Biochemist: Which surface of the target does this antibody Fv cover? The target is the UPF0122 protein B5F80_07905 from Bacillota, or possibly one domain of it.

Target: MLEDVVRKGRLLDIYGPLLTERQRRCMEMYFEMDLSLTEIGEELNISRQGAYDMLRRASRSLEEYEERLHLLARNDAAREKLDQAAALLEQGTAEQIEQAAHILKEIEL

Starting antibody: VH: QVQLVESGGGVVQPGRSLRLSCAASGFFFSWRDMHWVRQTPDRGLEWVAIITSSKGKKFYADSVKGRFTISRDNYKNTLYLQMNSLRAEDTAVYFCARVQYLRGSSPLPGYWGQGTLVTVSS VL: DIQMTQSPSTLSASVGDRVTITCRASQSVDDWLAWYQQKPGKAPKLLIYKASFLQTGVPSRFSGSGSGTEFTLTISGLQPDDFVTYYCLQLGDPLTFGQGTKVEIK

This is the structural model for those sequences.
């Protein structure tokens, strides 16, 4: 549950533009604004079940985009390497600066 | 290297408030989701709250919902926990922790600070 | 909330022993389970994530297994620094820790 909310928000940040406007708004209301299915239905002039169906289909689409494109996974990997390099540069010996440069060159975009 | 340093703990009476801080360094703070987790000898480790880096979405354990507020200042690289209406059961060591996303994007508390003690007693 | 039951609460062993610690979840958490080590007065340290993957820098004598509702942490060949407390954490709903297992020298 908690992990699902965080993950959906992260996928929505990357892939939201690929959803229809109604799907994107529905996902934002549920996963980012904590609106209930009833509240979403009222806002979008659809039933509670209609809001649930829209969330389910949009969530499946977001997961399919990530399964094909892996942009979230690639961003996570790059950020891990950038954090490693930043930690080395904070200490800043000549060896650590060279190690940081090596790590930065290994980042795949 | 990753460092997380909690501060602001102390002794307070029930019903009072306290604000904890967590100073972060050695990584890009603005990219990382962050947790608060607390520990007592009798109840062990208990998750308290998470704040996301994107859009600042906040989630709380039921035991603190409505009383605690997690927040962040990305300019100061600092995580906060505002604790209101404190109760004796809130007595604990409070840790901040940085989320580490590994193999499937779980919000795993991967790196932890050393903690700050909050004691709530009459 | 998903309840985590960790056993045993205390385990006595000798250097070199192989020990296992068990966590059971009240409902399935798939493989969303982590193991932590905590030395007295220190913060928890991540050992195992996603039930069986070893965190960087953790010795290979630590291993994890399980899925669904039952998980184990195994320490093969206990070292002096391993006589500390271990916790499991489920990451499914909301984050819930086990009660801990203290490993004591016999």
């Amino acid at each position: 549950m908690l992990e699902d909310v965080v993950r959906k928000g992260r996928l929505l940040d990357i892939y939201g533009p690929l959803l229809t406007e109604r799907q994107r708004r529905c996902m934002e209301m549920y996963f980012e604004m904590d609106l209930s299915l009833t509240e979403i239905g009222e806002e979008l002039n659809i039933s509670r079940q209609g809001a649930y169906d829209m969330l389910r289909r949009a969530s499946r689409s977001l997961e399919e985009y990530e399964e094909r494109l892996h942009l979230l996974a690639r961003n996570d990997a790059a950020r891990e390497k950038l954090d490693q390099a930043a930690a080395l540069l904070e200490q800043g010996t000549a060896e650590q600066i060279e190690q940081a440069a090596h790590i930065l060159k290994e980042i795949e975009l | 290297q990753v460092q997380l340093v909690e501060s602001g703990g102390g002794v307070v009476q029930p019903g009072r408030s306290l604000r904890l801080s967590c100073a972060a360094s050695g990584f890009f703070f603005s990219w990382r989701d962050m947790h608060w987790v607390r520990q007592t000898p009798d109840r062990g480790l208990e998750w308290v709250a998470i704040i996301t880096s994107s859009k600042g979405k906040k989630f709380y354990a039921d035991s603190v919902k409505g009383r605690f507020t997690i927040s962040r200042d990305n300019y100061k690289n600092t995580l906060y926990l505002q604790m209101n209406s404190l109760r004796a059961e809130d007595t604990a060591v409070y840790f901040c922790a940085r989320v580490q996303y590994l193999r499937g994007s779980s919000p795993l508390p991967g790196y932890w600070g050393q903690g700050t003690l909050v004691t709530v007693s009459s | 909330d998903i309840q985590m039951t960790q056993s045993p609460s205390t385990l006595s062993a000798s250097v070199g022993d192989r020990v296992t610690i068990t966590c059971r979840a009240s409902q399935s958490v798939d493989d969303w389970l982590a193991w932590y080590q905590q030395k007295p007065g220190k913060a928890p340290k991540l050992l195992i994530y996603k039930a069986s993957f070893l965190q960087t820098g953790v010795p290979s004598r630590f291993s994890g297994s399980g899925s669904g509702t039952e998980f184990t942490l195994t320490i093969s060949g206990l070292q002096p620094d391993d006589f500390v407390t271990y916790y499991c954490l489920q990451l499914g709903d909301p984050l819930t820790f086990g009660q801990g297992t203290k490993v004591e020298i016999k």

Structural biologist: A mostly helical, acid-rich surface. It takes in the N-terminal stretch from M1 to D13, including hydrophobic L2, V5 and V6, a patch around E32, and a helical segment from D76 to A86. Antibody residues are labelled heavy or light, unlabelled ones belong to the target, and numbering is sequential along each chain. Structures and outcomes alike are computational, coming from prediction rather than from an assay.

Biochemist: What happens with heavy R32K + light D93H?

Structural biologist: Heavy R32, in CDR-H1, forms salt bridges with E80 and D83, while light D93, in CDR-L3, rests against M1. The pair is predicted to be damaging, so the parent sequence, meaning the best design so far, stays. The histidine gains a backbone hydrogen bond with E3 and contact with V5, but the lysine reaches only D83. Losing the E80 bridge may outweigh those gains, though either change could be responsible.

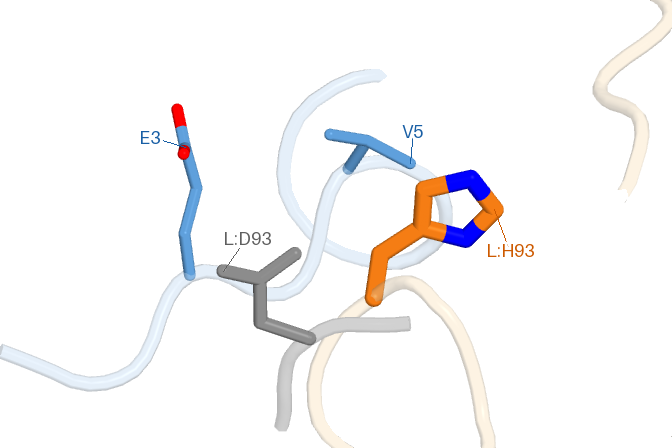
Light D93H near target E3 and V5, with the parent overlaid on the new pose, the old side chain gray, the new one orange and target residues blue. In every panel, a dashed line is a polar contact in that particular model; a bond that most other predictions lack is treated as absent in the text.

Biochemist: And heavy K55N + heavy S106A?

Structural biologist: Heavy K55, in CDR-H2, pairs its charge with D13 and E32; heavy S106, in CDR-H3, only grazes E3. This mutant is expected to hurt badly, and it yields no reliable pose. Removing a positive charge from between two carboxylates is a plausible cause, but the alanine's share is unknown.

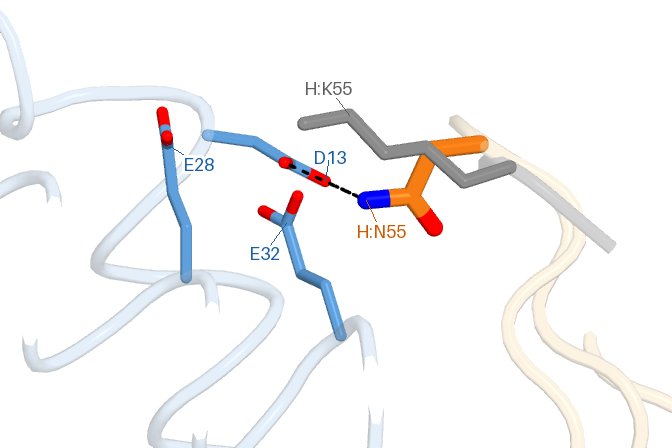
Heavy K55N with target D13, E28 and E32.

Biochemist: What about heavy R32Y alone?

Structural biologist: It replaces the arginine that bridges E80 and D83, and it is predicted to be advantageous, so it enters the parent sequence. The tyrosine lies against D83 and hydrogen-bonds to it, and neighbouring heavy W31 now meets D83 too. The E80 bridge is therefore dispensable: a ring with a hydroxyl seems to make up for the charge by fitting closely around D83.

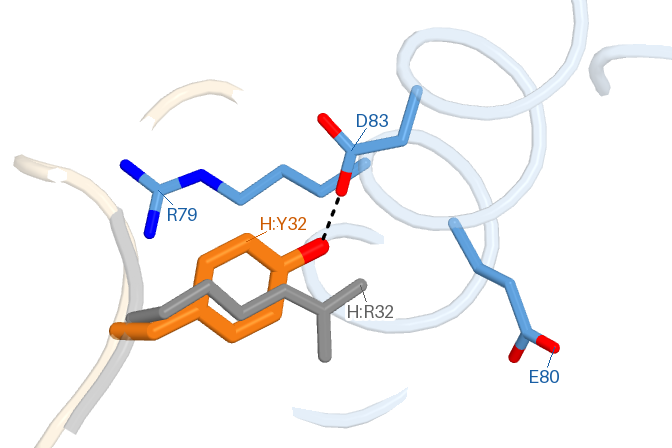
Heavy R32Y beside target R79, E80 and D83.

Biochemist: How does light W32E + light G92D compare with that new parent?

Structural biologist: Light W32, in CDR-L1, leans on E3, and light G92, in CDR-L3, brushes L2. The combination is expected to hurt. Neither acid finds a lasting partner, and the pose shifts, adding some heavy-chain contacts with V6 and R79 but separating heavy F59 from L2, heavy P107 from V6 and light D93 from M1. Extra negative charge probably sits poorly near E3 and D4.

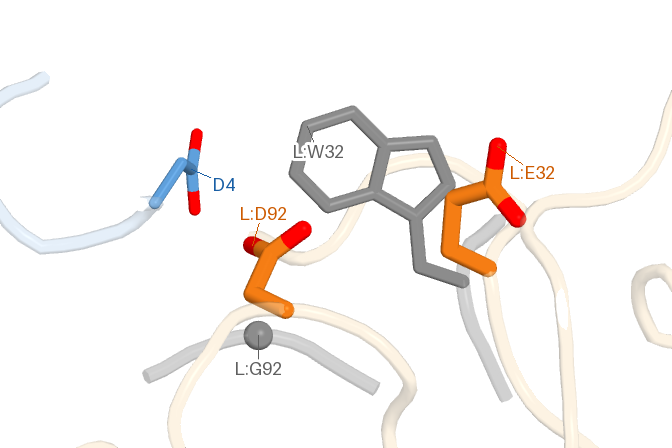
Light W32E + light G92D near target D4, with the parent overlaid on the new pose.

Biochemist: What does light L91N + light L95I do?

Structural biologist: Both sit in CDR-L3, where light L91 has no consistent target contact and light L95 nestles against L2. These changes are predicted to be damaging. The asparagine hardly reaches D4, and the isoleucine loses L2. Branching closer to the backbone may spoil that hydrophobic fit, or the asparagine may unsettle the loop.

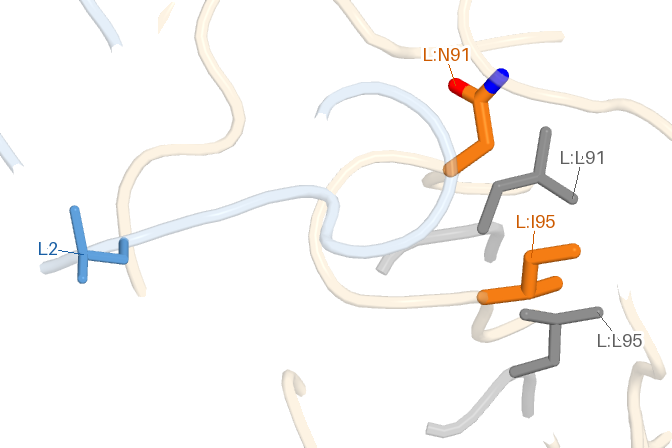
Light L91N + light L95I with target L2.

Biochemist: And heavy F27M + heavy F59W?

Structural biologist: Heavy F27, in CDR-H1, skims D83 in this parent, and heavy F59, in CDR-H2, covers L2 and V5. Together the changes are expected to hurt. The methionine still skims D83, while the tryptophan keeps both partners and adds V6, so the contacts do not explain the result.

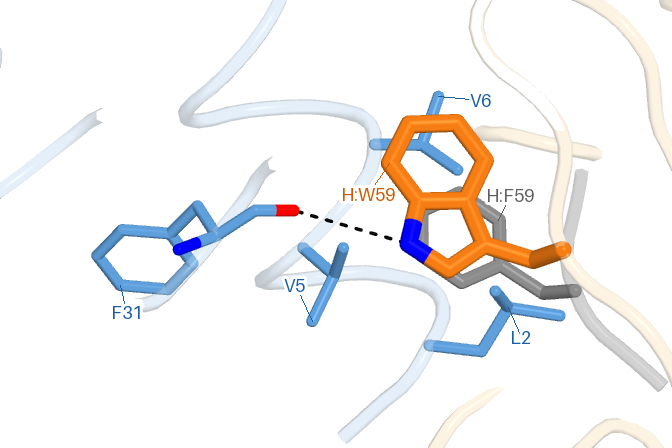
Heavy F59W among target L2, V5, V6 and F31.

Biochemist: How about heavy Y32F + light D93N?

Structural biologist: Heavy Y32 hydrogen-bonds to D83 and lies against it. Light D93 touches M1 and L2 and hydrogen-bonds to the L2 backbone. Though chemically modest, the pair is predicted to be severely damaging, leaving no trustworthy pose. Phenylalanine lacks the hydroxyl, and asparagine is a weaker acceptor than aspartate, so either hydrogen bond may be what is missed.

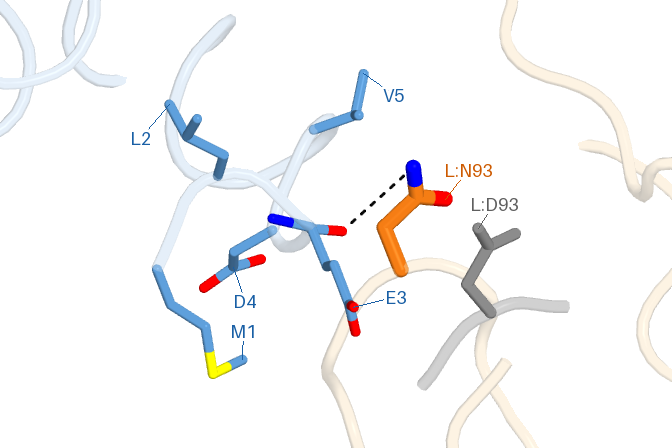
Light D93N alongside target M1, L2, E3, D4 and V5.

Biochemist: What comes of heavy W31Y + heavy S54H?

Structural biologist: Heavy W31, in CDR-H1, spreads across R79, L82 and D83, and heavy S54, in CDR-H2, hydrogen-bonds to D13. This mutant is expected to hurt greatly. Its placement on the target is too uncertain to read contacts from. The smaller ring may cover less of the helix, and histidine may crowd a site that suits serine.

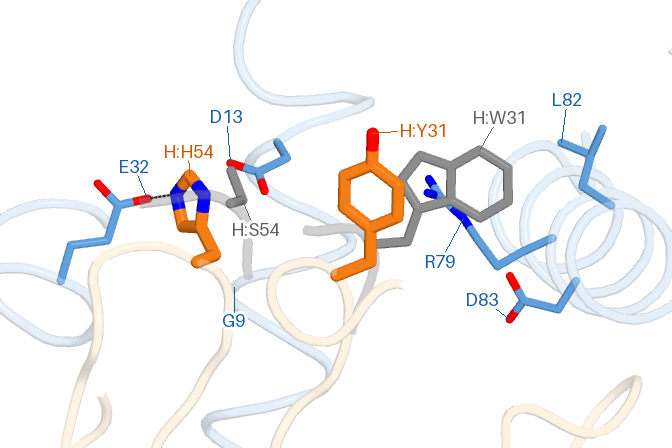
Heavy W31Y + heavy S54H with target G9, D13, E32, R79, L82 and D83.

Biochemist: And heavy F28V + heavy S54N?

Structural biologist: Heavy F28, in CDR-H1, lies over D83 and A86 and bonds to D83 through its backbone; heavy S54 has its bond to D13. The pair is predicted to be damaging. Both positions keep their hydrogen bonds, but valine gives up the packing. That suggests the ring matters, although the asparagine could also carry a cost.

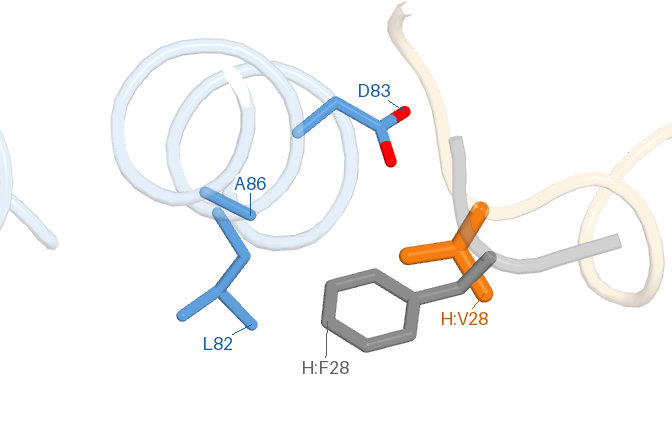
Heavy F28V beside target L82, D83 and A86.

Biochemist: What about heavy Y32K + light L91H?

Structural biologist: The tyrosine holds D83 by packing and a hydrogen bond, while light L91 has no regular partner on the target. These changes are expected to hurt substantially, and no dependable pose emerges. Both mutants with lysine at heavy 32 fare poorly, hinting that charge alone is insufficient there, but each also carries a light-chain change.

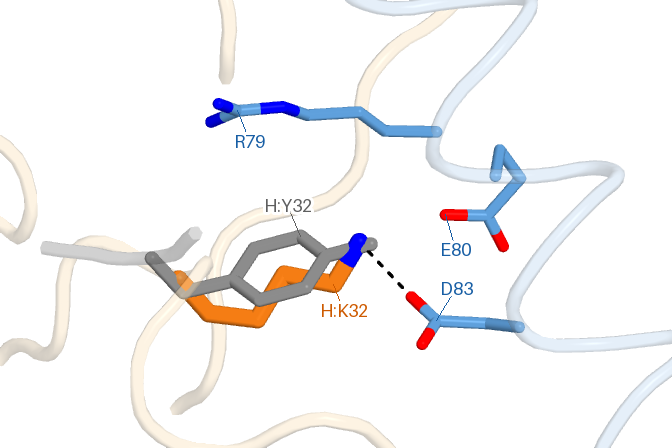
Heavy Y32K with target R79, E80 and D83.

Biochemist: How does heavy S106N + light W32F fare?

Structural biologist: Both old residues rest against E3 in this parent. The mutant is predicted to be advantageous, and both changes join heavy R32Y in the parent sequence. The asparagine meets D4 and the phenylalanine meets L2, while heavy F59 lets go of L2 and light D93 of M1. An amide beside an acid and a nonpolar ring beside a leucine may be better matches, but neither can be credited separately.

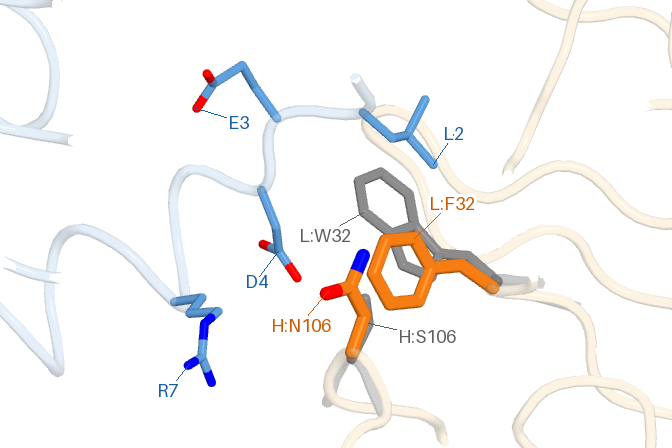
Heavy S106N + light W32F near target L2, E3, D4 and R7.

Biochemist: And heavy K58Q + light G92L?

Structural biologist: Heavy K58, in CDR-H2, makes no sustained target contact, and light G92 just reaches L2. This combination is predicted to be strongly damaging. The glutamine remains unengaged, and the leucine only grazes D4. Heavy W31 gains a backbone hydrogen bond with R79 and heavy R98 a salt bridge with E80, but light D93 ends up close to D4. Repulsion between those acids may contribute, as may losing a positive charge against an acidic target.

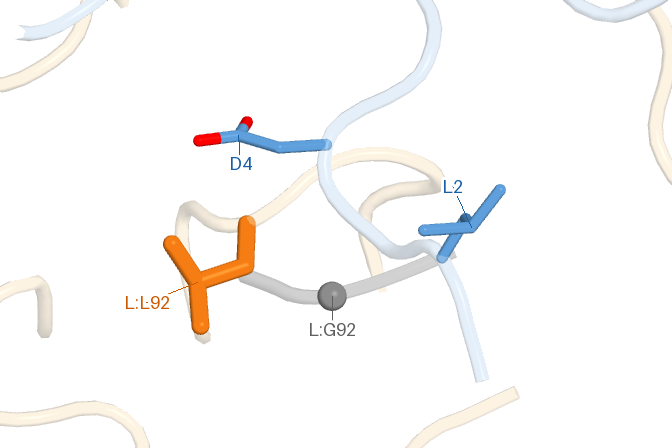
Light G92L with target L2 and D4.

Biochemist: What does light P94L do by itself?

Structural biologist: This CDR-L3 proline has no stable contact with the target, yet replacing it is expected to hurt. The leucine brushes V5 and V6. Elsewhere, contacts form with V6, R79 and E80, but heavy F28 loses its packing against D83 and heavy N106 leaves D4. Proline restricts the backbone, so its value may lie in shaping the loop.

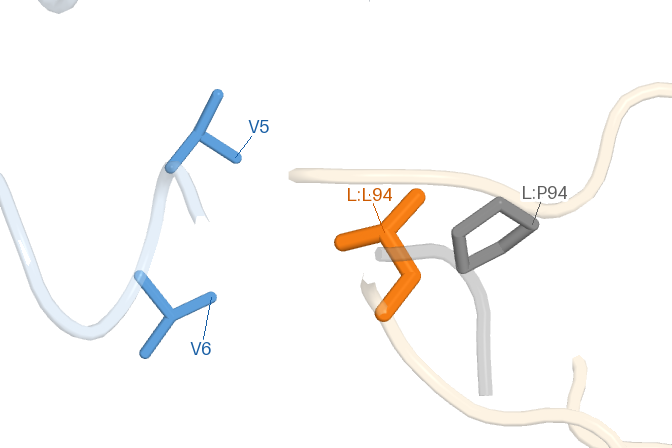
Light P94L near target V5 and V6, with the parent overlaid on the new pose.

Biochemist: And in the combination heavy Q100L + light P94L?

Structural biologist: Like the proline, heavy Q100 in CDR-H3 lacks a steady partner. The pair is predicted to be damaging. Heavy L100 scarcely meets E80, and light L94 holds no contact. Heavy K57, F59 and N106 gain interactions with D34, V6 and D4 respectively, so the contacts leave the outcome unexplained. The missing proline is again a suspect.

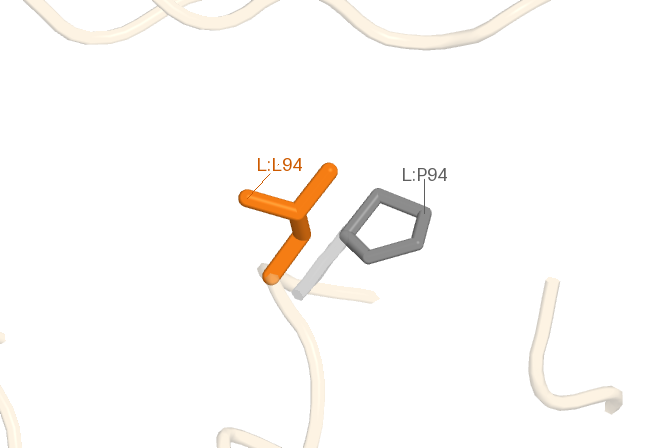
Light P94L, with no target residue close enough to be drawn.

Biochemist: What about heavy F28P?

Structural biologist: The phenylalanine covers D83 and A86 and makes that backbone hydrogen bond to D83. This single change is expected to hurt severely, with no credible pose to inspect. Proline has neither an aromatic ring nor a backbone NH, so it probably removes packing and hydrogen bond together. That fits the milder loss in the valine-containing mutant, which keeps the bond.

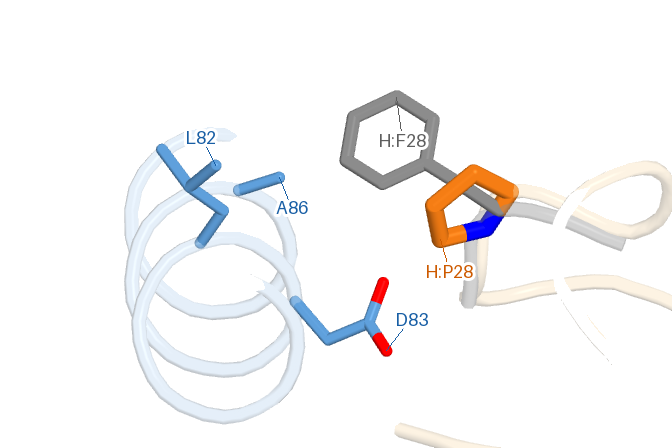
Heavy F28P overlaid on the parent's pose, beside target L82, D83 and A86.

Biochemist: How does heavy P107L + light G92L turn out?

Structural biologist: Heavy P107, in CDR-H3, makes glancing contact with D4 and V6, as light G92 does with L2. The pair is expected to help greatly and becomes the parent sequence. The pose shifts: heavy L107 settles against L2, E3 and V6, while light L92 covers M1 and forms backbone-to-backbone hydrogen bonds with L2 and E3. Heavy W47 and F59 regain L2, heavy K57 bridges to D34, and heavy N106 leaves D4.

The leucines appear to enclose the target's N-terminus together. Since light G92L also appears in a strongly damaging mutant with heavy K58Q, its value may depend on its company, and no mutant isolates either leucine.

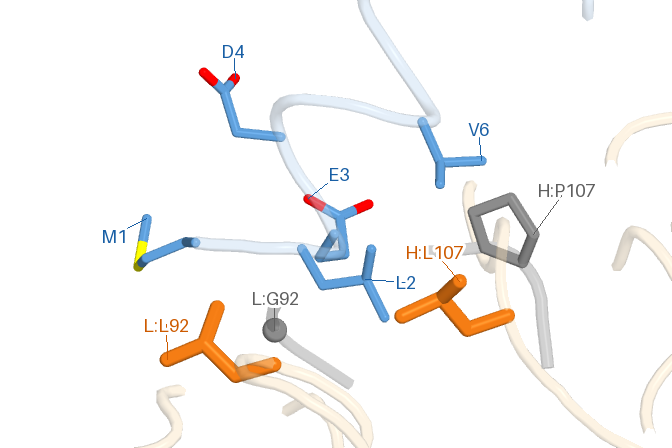
Heavy P107L + light G92L with target M1, L2, E3, D4 and V6.

Biochemist: Which design is best overall?

Structural biologist: The one carrying heavy R32Y + heavy S106N + heavy P107L + light W32F + light G92L. This set is predicted to be highly advantageous over the start, and its interface is modelled with confidence.

Final antibody: VH: QVQLVESGGGVVQPGRSLRLSCAASGFFFSWYDMHWVRQTPDRGLEWVAIITSSKGKKFYADSVKGRFTISRDNYKNTLYLQMNSLRAEDTAVYFCARVQYLRGSNLLPGYWGQGTLVTVSS VL: DIQMTQSPSTLSASVGDRVTITCRASQSVDDFLAWYQQKPGKAPKLLIYKASFLQTGVPSRFSGSGSGTEFTLTISGLQPDDFVTYYCLQLLDPLTFGQGTKVEIK

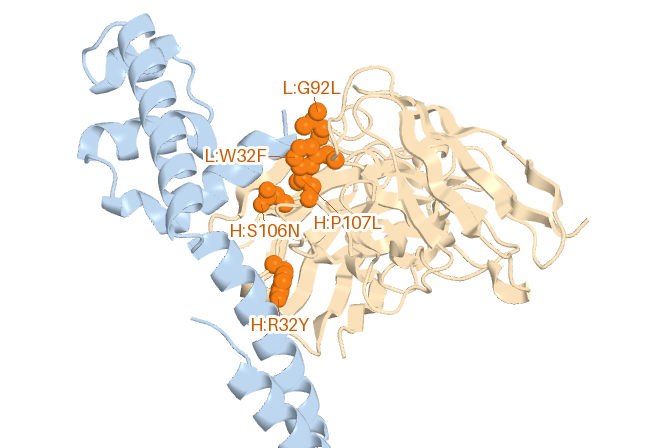
The whole final complex, with the target pale blue, the antibody pale orange and side chains that differ from the start as orange spheres.

Biochemist: So what does this target want from a binder?

Structural biologist: The predictions favor different chemistry at three patches. Around D83, they favor aromatics: heavy F28 with its backbone hydrogen bond, the broad ring of heavy W31, and heavy Y32 with its hydroxyl, supported by a salt bridge from heavy R98. At D13, E32 and D34, they favor the positive charges of heavy K55 and K57 beside small, polar heavy S54.

At the N-terminus, they favor hydrophobic enclosure of M1, L2, V5 and V6 by heavy W47, F59 and L107 and light L92 and P94, with light L92 and D93 hydrogen-bonding to the target's backbone. Nearby in the final pose, light F32 lies against E3, heavy Y101 against R10 and D76, and polar heavy N106 hydrogen-bonds to E3 and R10.

They argue against replacing heavy F28 with proline or light P94 with leucine. More tentatively, since those changes come in pairs, they also disfavor shrinking the CDR-H1 aromatics, neutralizing heavy K55, and adding acids near the target's E3 and D4.